# Side-chain changes in a minibinder against an SCP2 domain

The target is an SCP2 sterol-binding domain-containing protein from Actinomycetota.

Target sequence: MDLQYIKHYIAALPAMAQPHQEKIRGRDGTIKLAVGEAGTYMVTLRDGVVATEEGDGSADVTVRMSPQDFTKLTNGTLNVLAAAALGRIRFEGDMSLLIQLRAAFEG

Starting minibinder sequence: NFLDALKGLSAEEGIELLREALKRAENDIEAAIYANAFFNSYGDSGEKKFIEFLAEYFKEKGQEEAYEMFKELLERQ

Modelled complex:
């Protein structure tokens, strides 16, 4: 059940991102999401278009977390700072892409 | 970058660098990246001071659930 939710959520990212193409444009890159037993996913951003594919390849930045923490992240109940401080969310690579994307959506 | 800035610093020096980085962070993802870099750099050697710092941080920010979680972790030390 939870694993199917995660797969469906990630598959929906392109559609969820479509209204925000102008905010995403110019922030090209590839993000690898390693979600434990739910799998590894490649999220590609190019010219404001988001594409996702299950797979494990080269990426500009990798984010690793458990399926449980991913689910909490998607429904807004995860304290991201607390989880990262405890090593439950781990970041590797070029963090500037993640920071810039987050900043674009908040101002 | 922040990870490079931690190289060669003691855990205590790293906490002060983290304190300044969190003051400058504009969002939760940026803050999380800094905290994760600290965790990766020091592990067990700075754990108690790190937990103490974060408990105070969450208390100051009014994040009661996180504050209680980190306070409990500290008391188990």
């Amino acid at each position: 059940m939870d694993l199917q939710y995660i797969k469906h959520y990630i598959a929906a990212l392109p559609a969820m991102a479509q209204p925000h193409q102008e905010k995403i444009r110019g922030r090209d890159g590839t993000i690898k999401l390693a979600v434990g037993e739910a799998g590894t996913y490649m999220v590609t951003l190019r010219d404001g278009v988001v594409a996702t594919e299950e797979g494990d390849g080269s990426a500009d930045v990798t984010v690793r977390m458990s399926p449980q923490d991913f689910t909490k992240l998607t429904n807004g109940t995860l304290n991201v700072l607390a989880a990262a401080a405890l090593g439950r969310i781990r970041f590797e690579g070029d963090m500037s892409l993640l920071i810039q994307l987050r900043a674009a959506f908040e101002g | 970058n922040f990870l490079d800035a931690l190289k060669g610093l003691s855990a205590e020096e790293g906490i002060e660098l983290l304190r300044e980085a969190l003051k400058r962070a504009e969002n939760d993802i940026e803050a999380a990246i800094y905290a994760n870099a600290f965790f990766n750099s020091y592990g067990d050697s700075g754990e108690k001071k790190f937990i103490e710092f974060l408990a105070e941080y969450f208390k100051e920010k009014g994040q009661e659930e996180a504050y209680e979680m980190f306070k409990e972790l500290l008391e188990r030390q």

All structures are computed, and every statement about binding is a prediction drawn from a modeled interface rather than a measurement.

## Binder helices 3 and 4 and the adjoining loop

The first candidate combines N36Q in binder helix 3 with F58A in helix 4, and it comes out behind the starting sequence in the prediction. Binder N36 hydrogen-bonds to the backbone of target A84, I89 and F91, whereas the longer glutamine keeps only the bond to F91 and lies against target R90. Alanine at 58 gives up the ring's packing on target L81 and A82. Either loss could contribute.

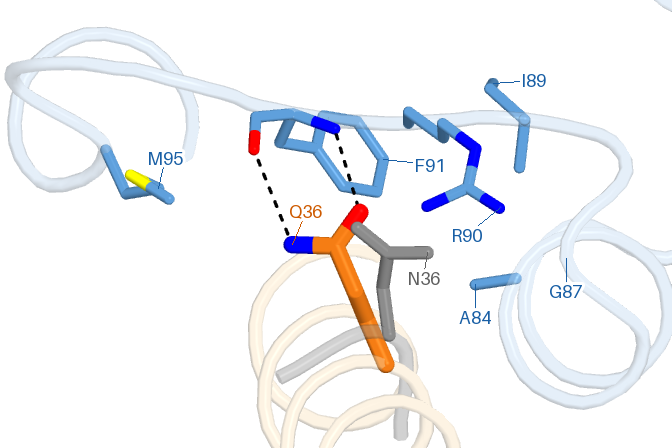
N36Q near target A84, I89, R90 and F91, with the old side chain in gray, the new one in orange and target residues in blue. The close-ups each come from a single predicted structure, whose polar contacts are dashed; some don't hold up in repeat predictions, and the text doesn't count them.

A32N in helix 3, paired with Q63L in the loop after helix 4, is strongly disfavored by the calculation. No reliable bound arrangement emerges, so the new contacts are unknown. In the parent sequence, binder A32 sits against target V80 and F91, a nonpolar site that may reject a larger, polar amide. Leucine also cannot make the hydrogen bond from binder Q63 to target N79.

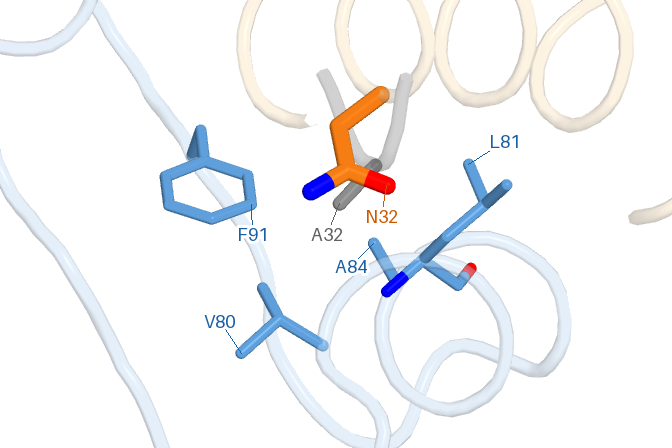
A32N among target V80, L81, A84 and F91.

With E30G and A32V, both in helix 3, predicted affinity decreases sharply, and the binder again cannot be placed with confidence. Glycine removes the side chain that rests on target I99 and tends to destabilize helices, while branched valine may crowd target V80 and F91. Both replacements of A32 suggest limited room there, although each comes with another change.

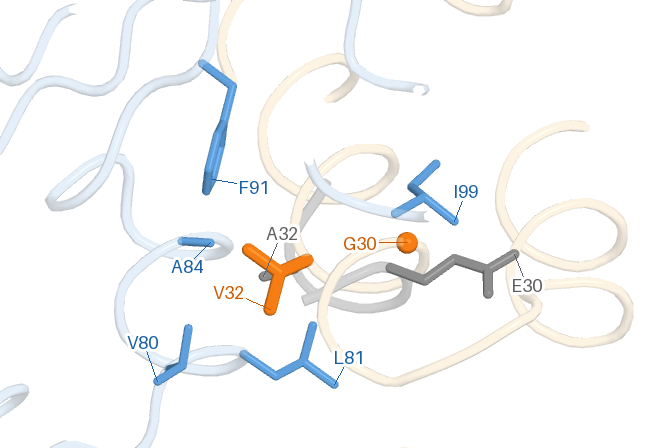
A32V and E30G with target V80, F91 and I99.

A31I in helix 3 together with F58L falls far behind in the prediction. Both new side chains still touch target L81, but L58 does not reach target A82. Binder I29, A32 and Y57 also lose contact with target L98, F91 and L81, respectively. Extra bulk at 31, a smaller side chain at 58, or both may unsettle the fit.

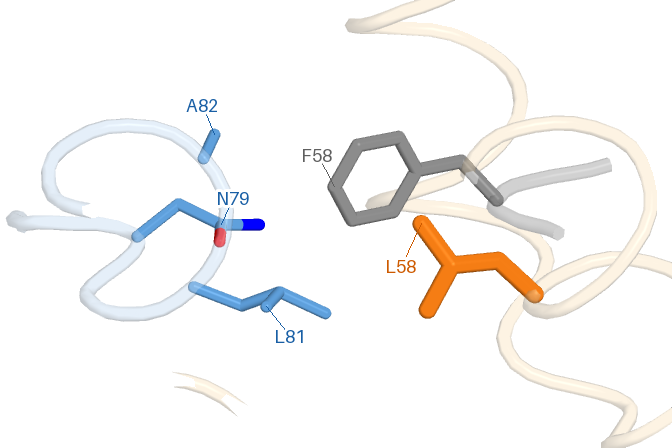
F58L beside target N79, L81 and A82.

## The surface around target N79 to F91

Predicted affinity increases with F50L in helix 4, and this candidate becomes the parent sequence. Phenylalanine and leucine both pack against target A85, so the contacts do not explain the gain. A smaller, more flexible hydrophobic side chain may simply fit better against that alanine's methyl group.

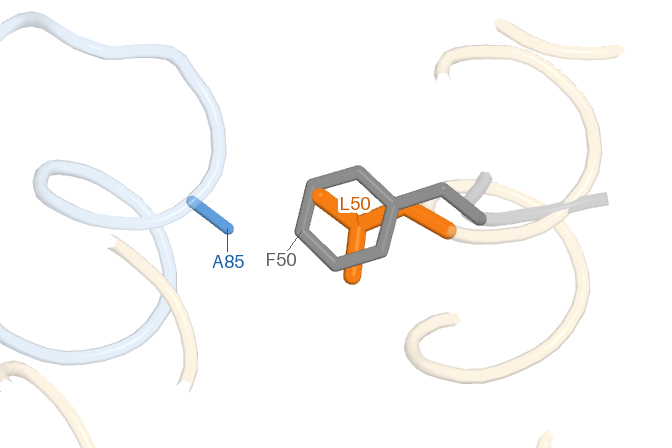
F50L next to target A85.

N36Q, now made alone, leaves predicted affinity about level, and the parent sequence is retained. Glutamine again keeps the backbone hydrogen bond to target F91 and drops those to A84 and I89, while binder F39 loses its hold on target A85, L86 and G87. A new bond from binder N27 to the backbone of target I99 and new packing of binder F70 on target A85 may compensate.

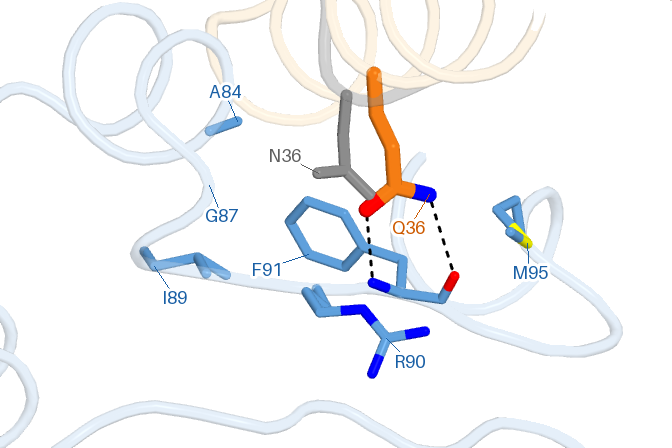
N36Q with target A84, G87, I89, R90 and F91.

The calculation is essentially indifferent to the loop change Q63E, which is not kept. Glutamate, like glutamine, hydrogen-bonds to target N79. Both have an oxygen that can accept a bond at the same reach, and the added charge appears to matter little.

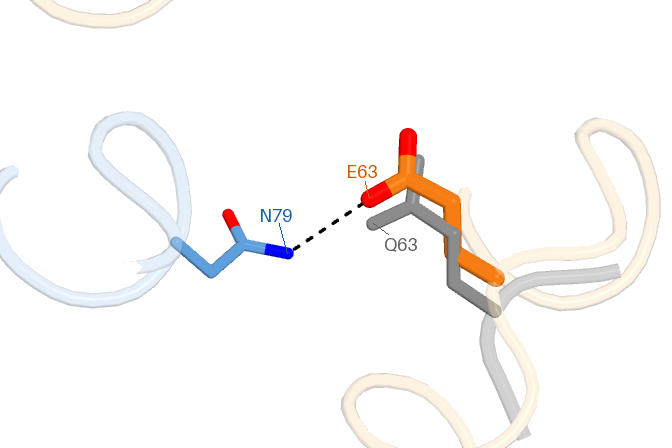
Q63E beside target N79.

F58S is disfavored by the calculation. The small, polar serine makes no lasting contact where the ring covers target L81 and A82. Binder M69 picks up A82, but binder A31, Q63 and F70 lose their contacts with target L81, N79 and L86, respectively. This single change suggests that the ring supports the surrounding interface, and that F58A accounts for much of the first candidate's deficit.

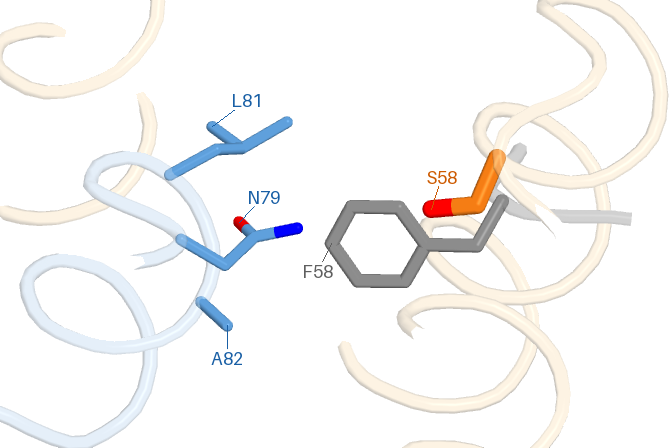
F58S facing target N79, L81 and A82.

M69V, in helix 5, makes no appreciable difference to the prediction and is set aside. Methionine only grazes target A82, so the shorter valine has little to lose. Nearby, binder F70 gains contact with target A85 as binder F39 gives it up.

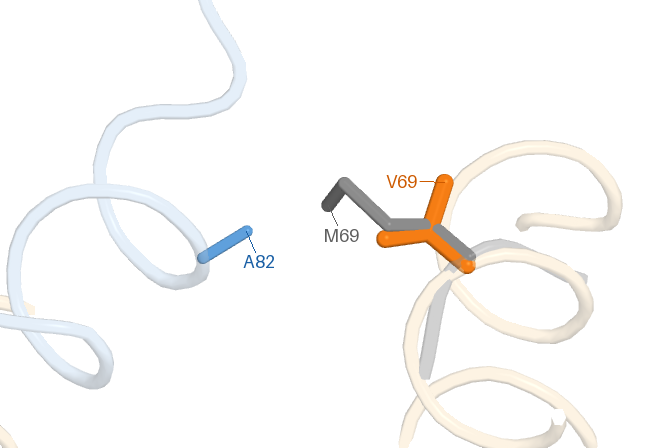
M69V near target A82.

## The ends of helix 3 and the face of helix 4

Combining E30W with the reversion L50F lowers predicted affinity substantially. Binder position 30 still contacts target I99 and position 50 still contacts target A85, so the contacts offer no explanation. The reversion presumably surrenders the earlier gain, and the bulky tryptophan may add a cost of its own.

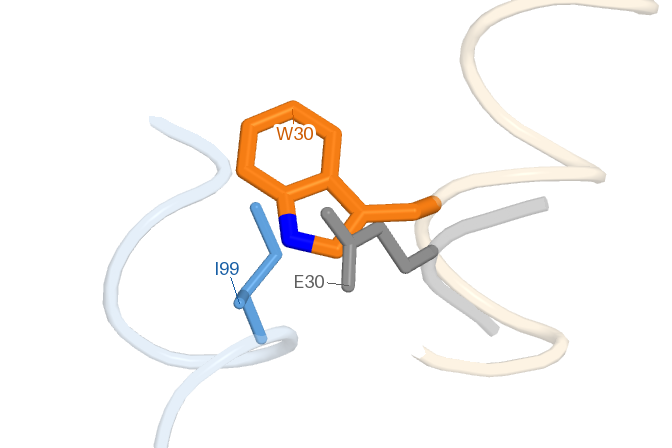
E30W against target I99.

D28Q and I29Y, at the start of helix 3, put the candidate far behind in the prediction. Neutral glutamine loses the salt bridge from binder D28 to target R102 and touches target V80 instead. Tyrosine leaves target L98, which isoleucine contacts, and lies against target V80, R102 and E106. Binder N27 also loses R102. Both the charge pair and the compact hydrophobic fit may matter, but their shares cannot be separated.

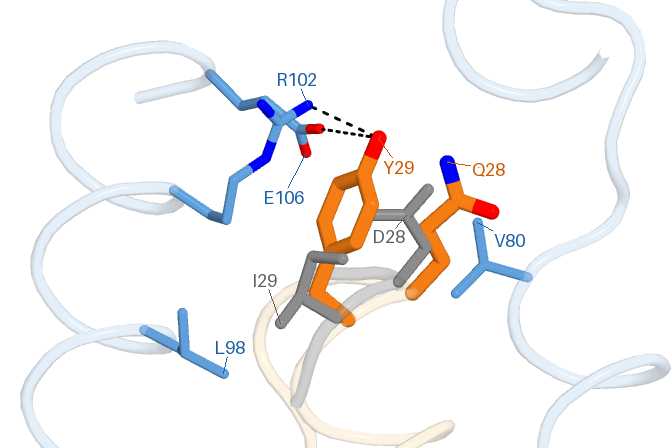
I29Y and D28Q with target V80, L98, R102 and E106.

A large decrease in predicted affinity follows L54N in helix 4. Leucine packs against target L81, whereas asparagine only brushes target A85. The likely cost is the loss of a leucine-to-leucine contact and the placement of a polar amide in a hydrophobic patch, though the binder's own helix packing could suffer too.

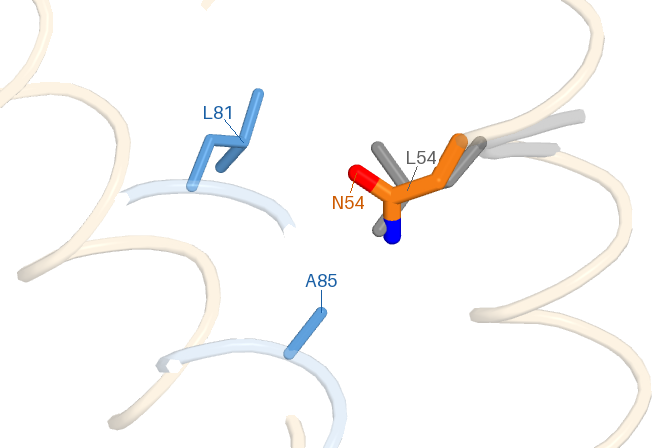
L54N near target L81 and A85.

N36Q combined with F39R, also in helix 3, comes out ahead in the prediction, and both changes enter the parent sequence. Binder Q36 bonds to the backbone of target F91 and packs against R90 and F91. Arginine at 39 keeps the contacts with target L86 and G87 but releases A85, which binder F70 takes up. Binder N27 gains a hydrogen bond to the backbone of target I99, and binder I29 now packs on that residue.

Because N36Q alone is neutral, the gain appears to depend on F39R, either by itself or in cooperation with Q36. Arginine's long stem may lie along the target loop while its charged tip stays in water.

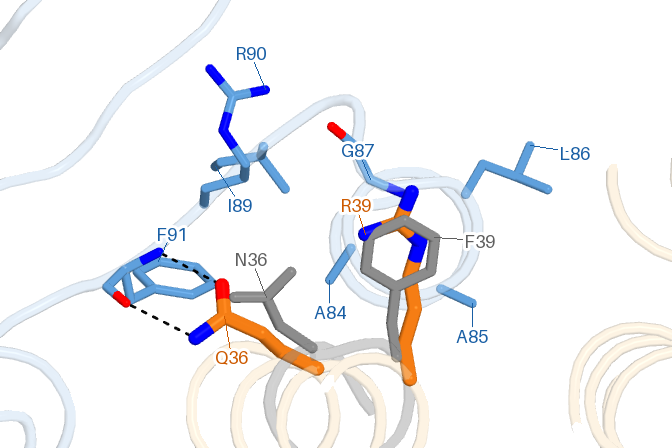
N36Q and F39R with target A84, A85, L86, G87, I89, R90 and F91.

## Contacts along target L98 to R102 and L81 to G87

Predicted affinity holds steady with E30Q, and the change is not adopted. Glutamine rests on target I99 as glutamate does, which suggests that this contact uses the side chain's carbon stem and does not need the charge.

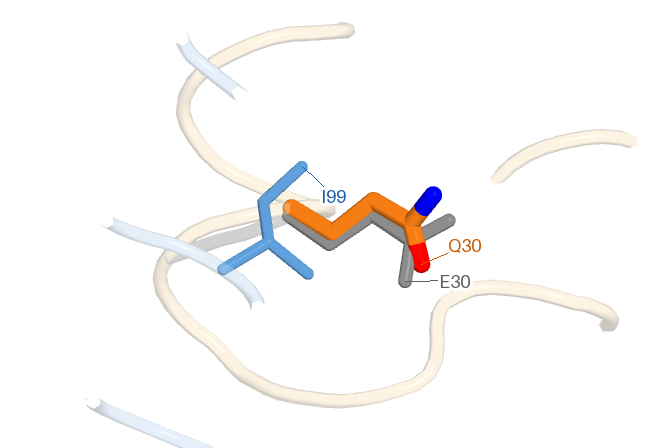
E30Q against target I99.

A11P in helix 2 and I51L in helix 4 together finish about even with the parent sequence in the prediction, and neither is carried forward. Binder position 11 makes no sustained target contact as alanine or proline. Leucine at 51 adds only a glancing touch on target L86, apparently too little to matter.

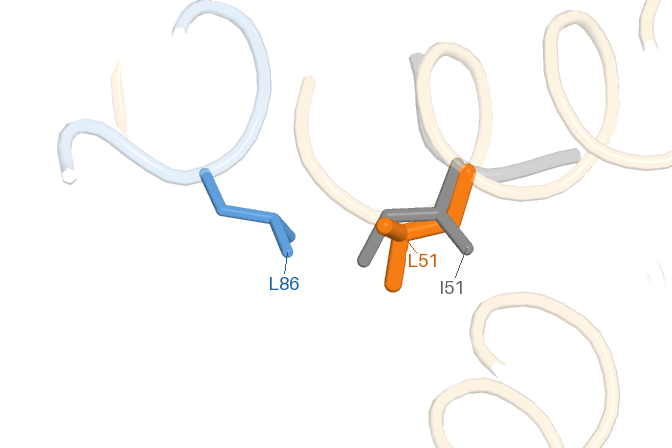
I51L near target L86.

Pairing I29V with I51L is neither favored nor disfavored by the calculation, so the parent sequence stands. Valine is a carbon shorter than isoleucine but still meets target L98, I99 and R102. Binder L51 again just reaches target L86.

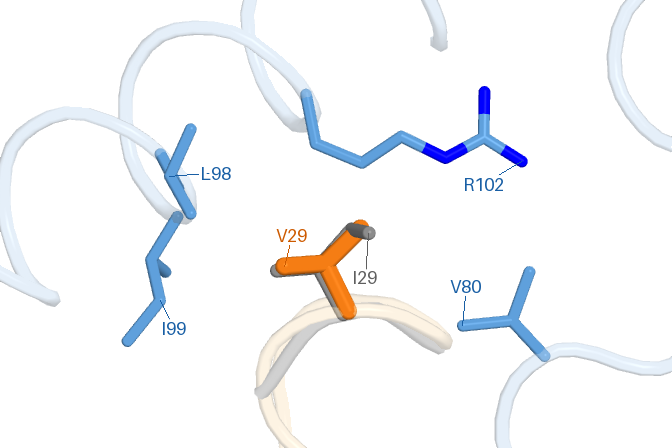
I29V with target V80, L98, I99 and R102.

Y42F, late in helix 3, leaves the prediction essentially unchanged and is not retained. Neither ring engages the target consistently, so removing the hydroxyl takes nothing evident from the interface.

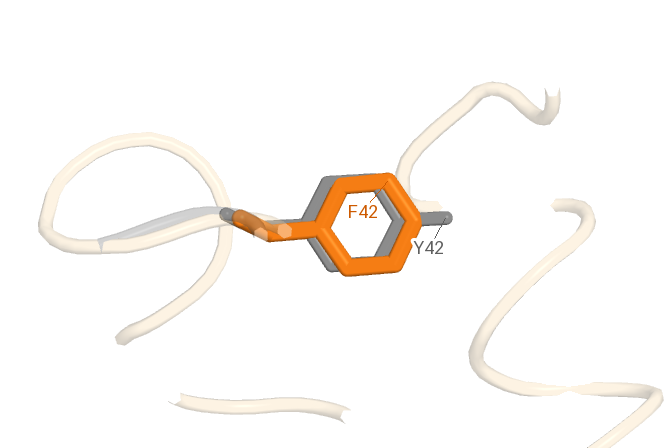
Y42F, with no target residue close enough to be drawn.

I29V on its own also ties with the parent sequence in the prediction, and isoleucine stays. The contacts with target L98, I99 and R102 persist, so either branched hydrophobic residue seems adequate. The result also argues against opposing effects canceling in the earlier pairing with I51L.

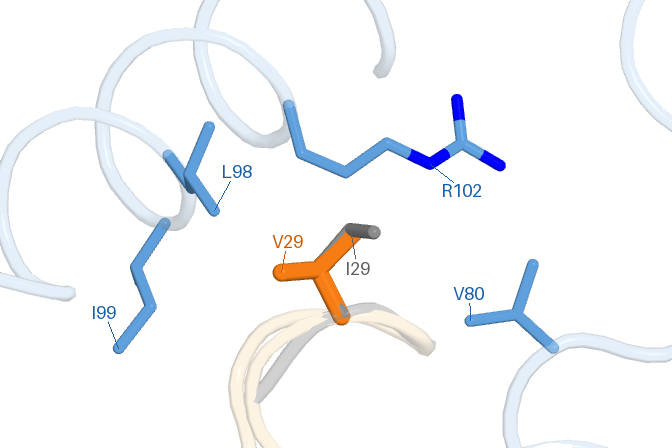
I29V as a single change, beside target V80, L98, I99 and R102.

R39V with Y57M, in helices 3 and 4, is heavily disfavored by the calculation. Valine loses target L86 and G87 and scarcely reaches A85, while methionine keeps only a faint contact with target L81, on which the tyrosine ring packs. The bond from binder Q63 to target N79 and the packing of binder F70 on target A85 disappear too. Lost reach at 39 and lost ring surface at 57 are both plausible causes.

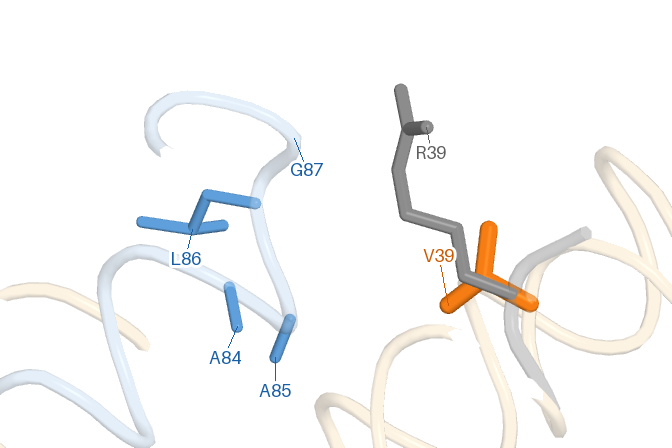
R39V with target A84, A85, L86 and G87.

## The interface as a whole

The best design carries N36Q, F39R and F50L. It comes out far ahead of the starting sequence in the prediction, and its interface is modeled with confidence.

Final minibinder sequence: NFLDALKGLSAEEGIELLREALKRAENDIEAAIYAQAFRNSYGDSGEKKLIEFLAEYFKEKGQEEAYEMFKELLERQ

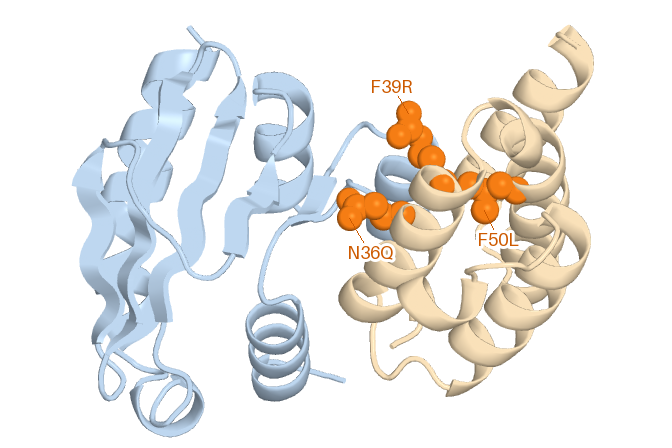
The final complex, with the target in pale blue, the binder in pale orange and the side chains that differ from the start as orange spheres.

The predictions favor hydrophobic coverage of the target helix that carries L81, A82, A85 and L86. Binder L54 and F58 have the clearest support, since a polar replacement at either is disfavored on its own. Binder Y57 and F70 extend this coverage, and leucine is preferred to phenylalanine at 50, opposite target A85.

Along binder helix 3, the predictions favor keeping small alanines at 31 and 32, against target V80, L81 and F91, and isoleucine or valine at 29, against target L98 and I99. Binder I33 contacts target F91, M95 and I99 but is untested. The favored polar contacts are an amide at 36 bonded to the backbone of target F91, D28 paired with target R102, and glutamine or glutamate at 63 for target N79. Arginine at 39, in combination with Q36, suits the surface at target L86 and G87.

The calculations argue against small or polar residues at binder 54 and 58. With less certainty, because the evidence comes from paired changes, they also argue against added bulk at 29 to 32, glycine at 30, loss of the charge at 28, a short side chain at 39 and loss of the ring at 57. The changes tried at binder 11, 42, 51 and 69, which have little or no target contact, offer no predicted benefit.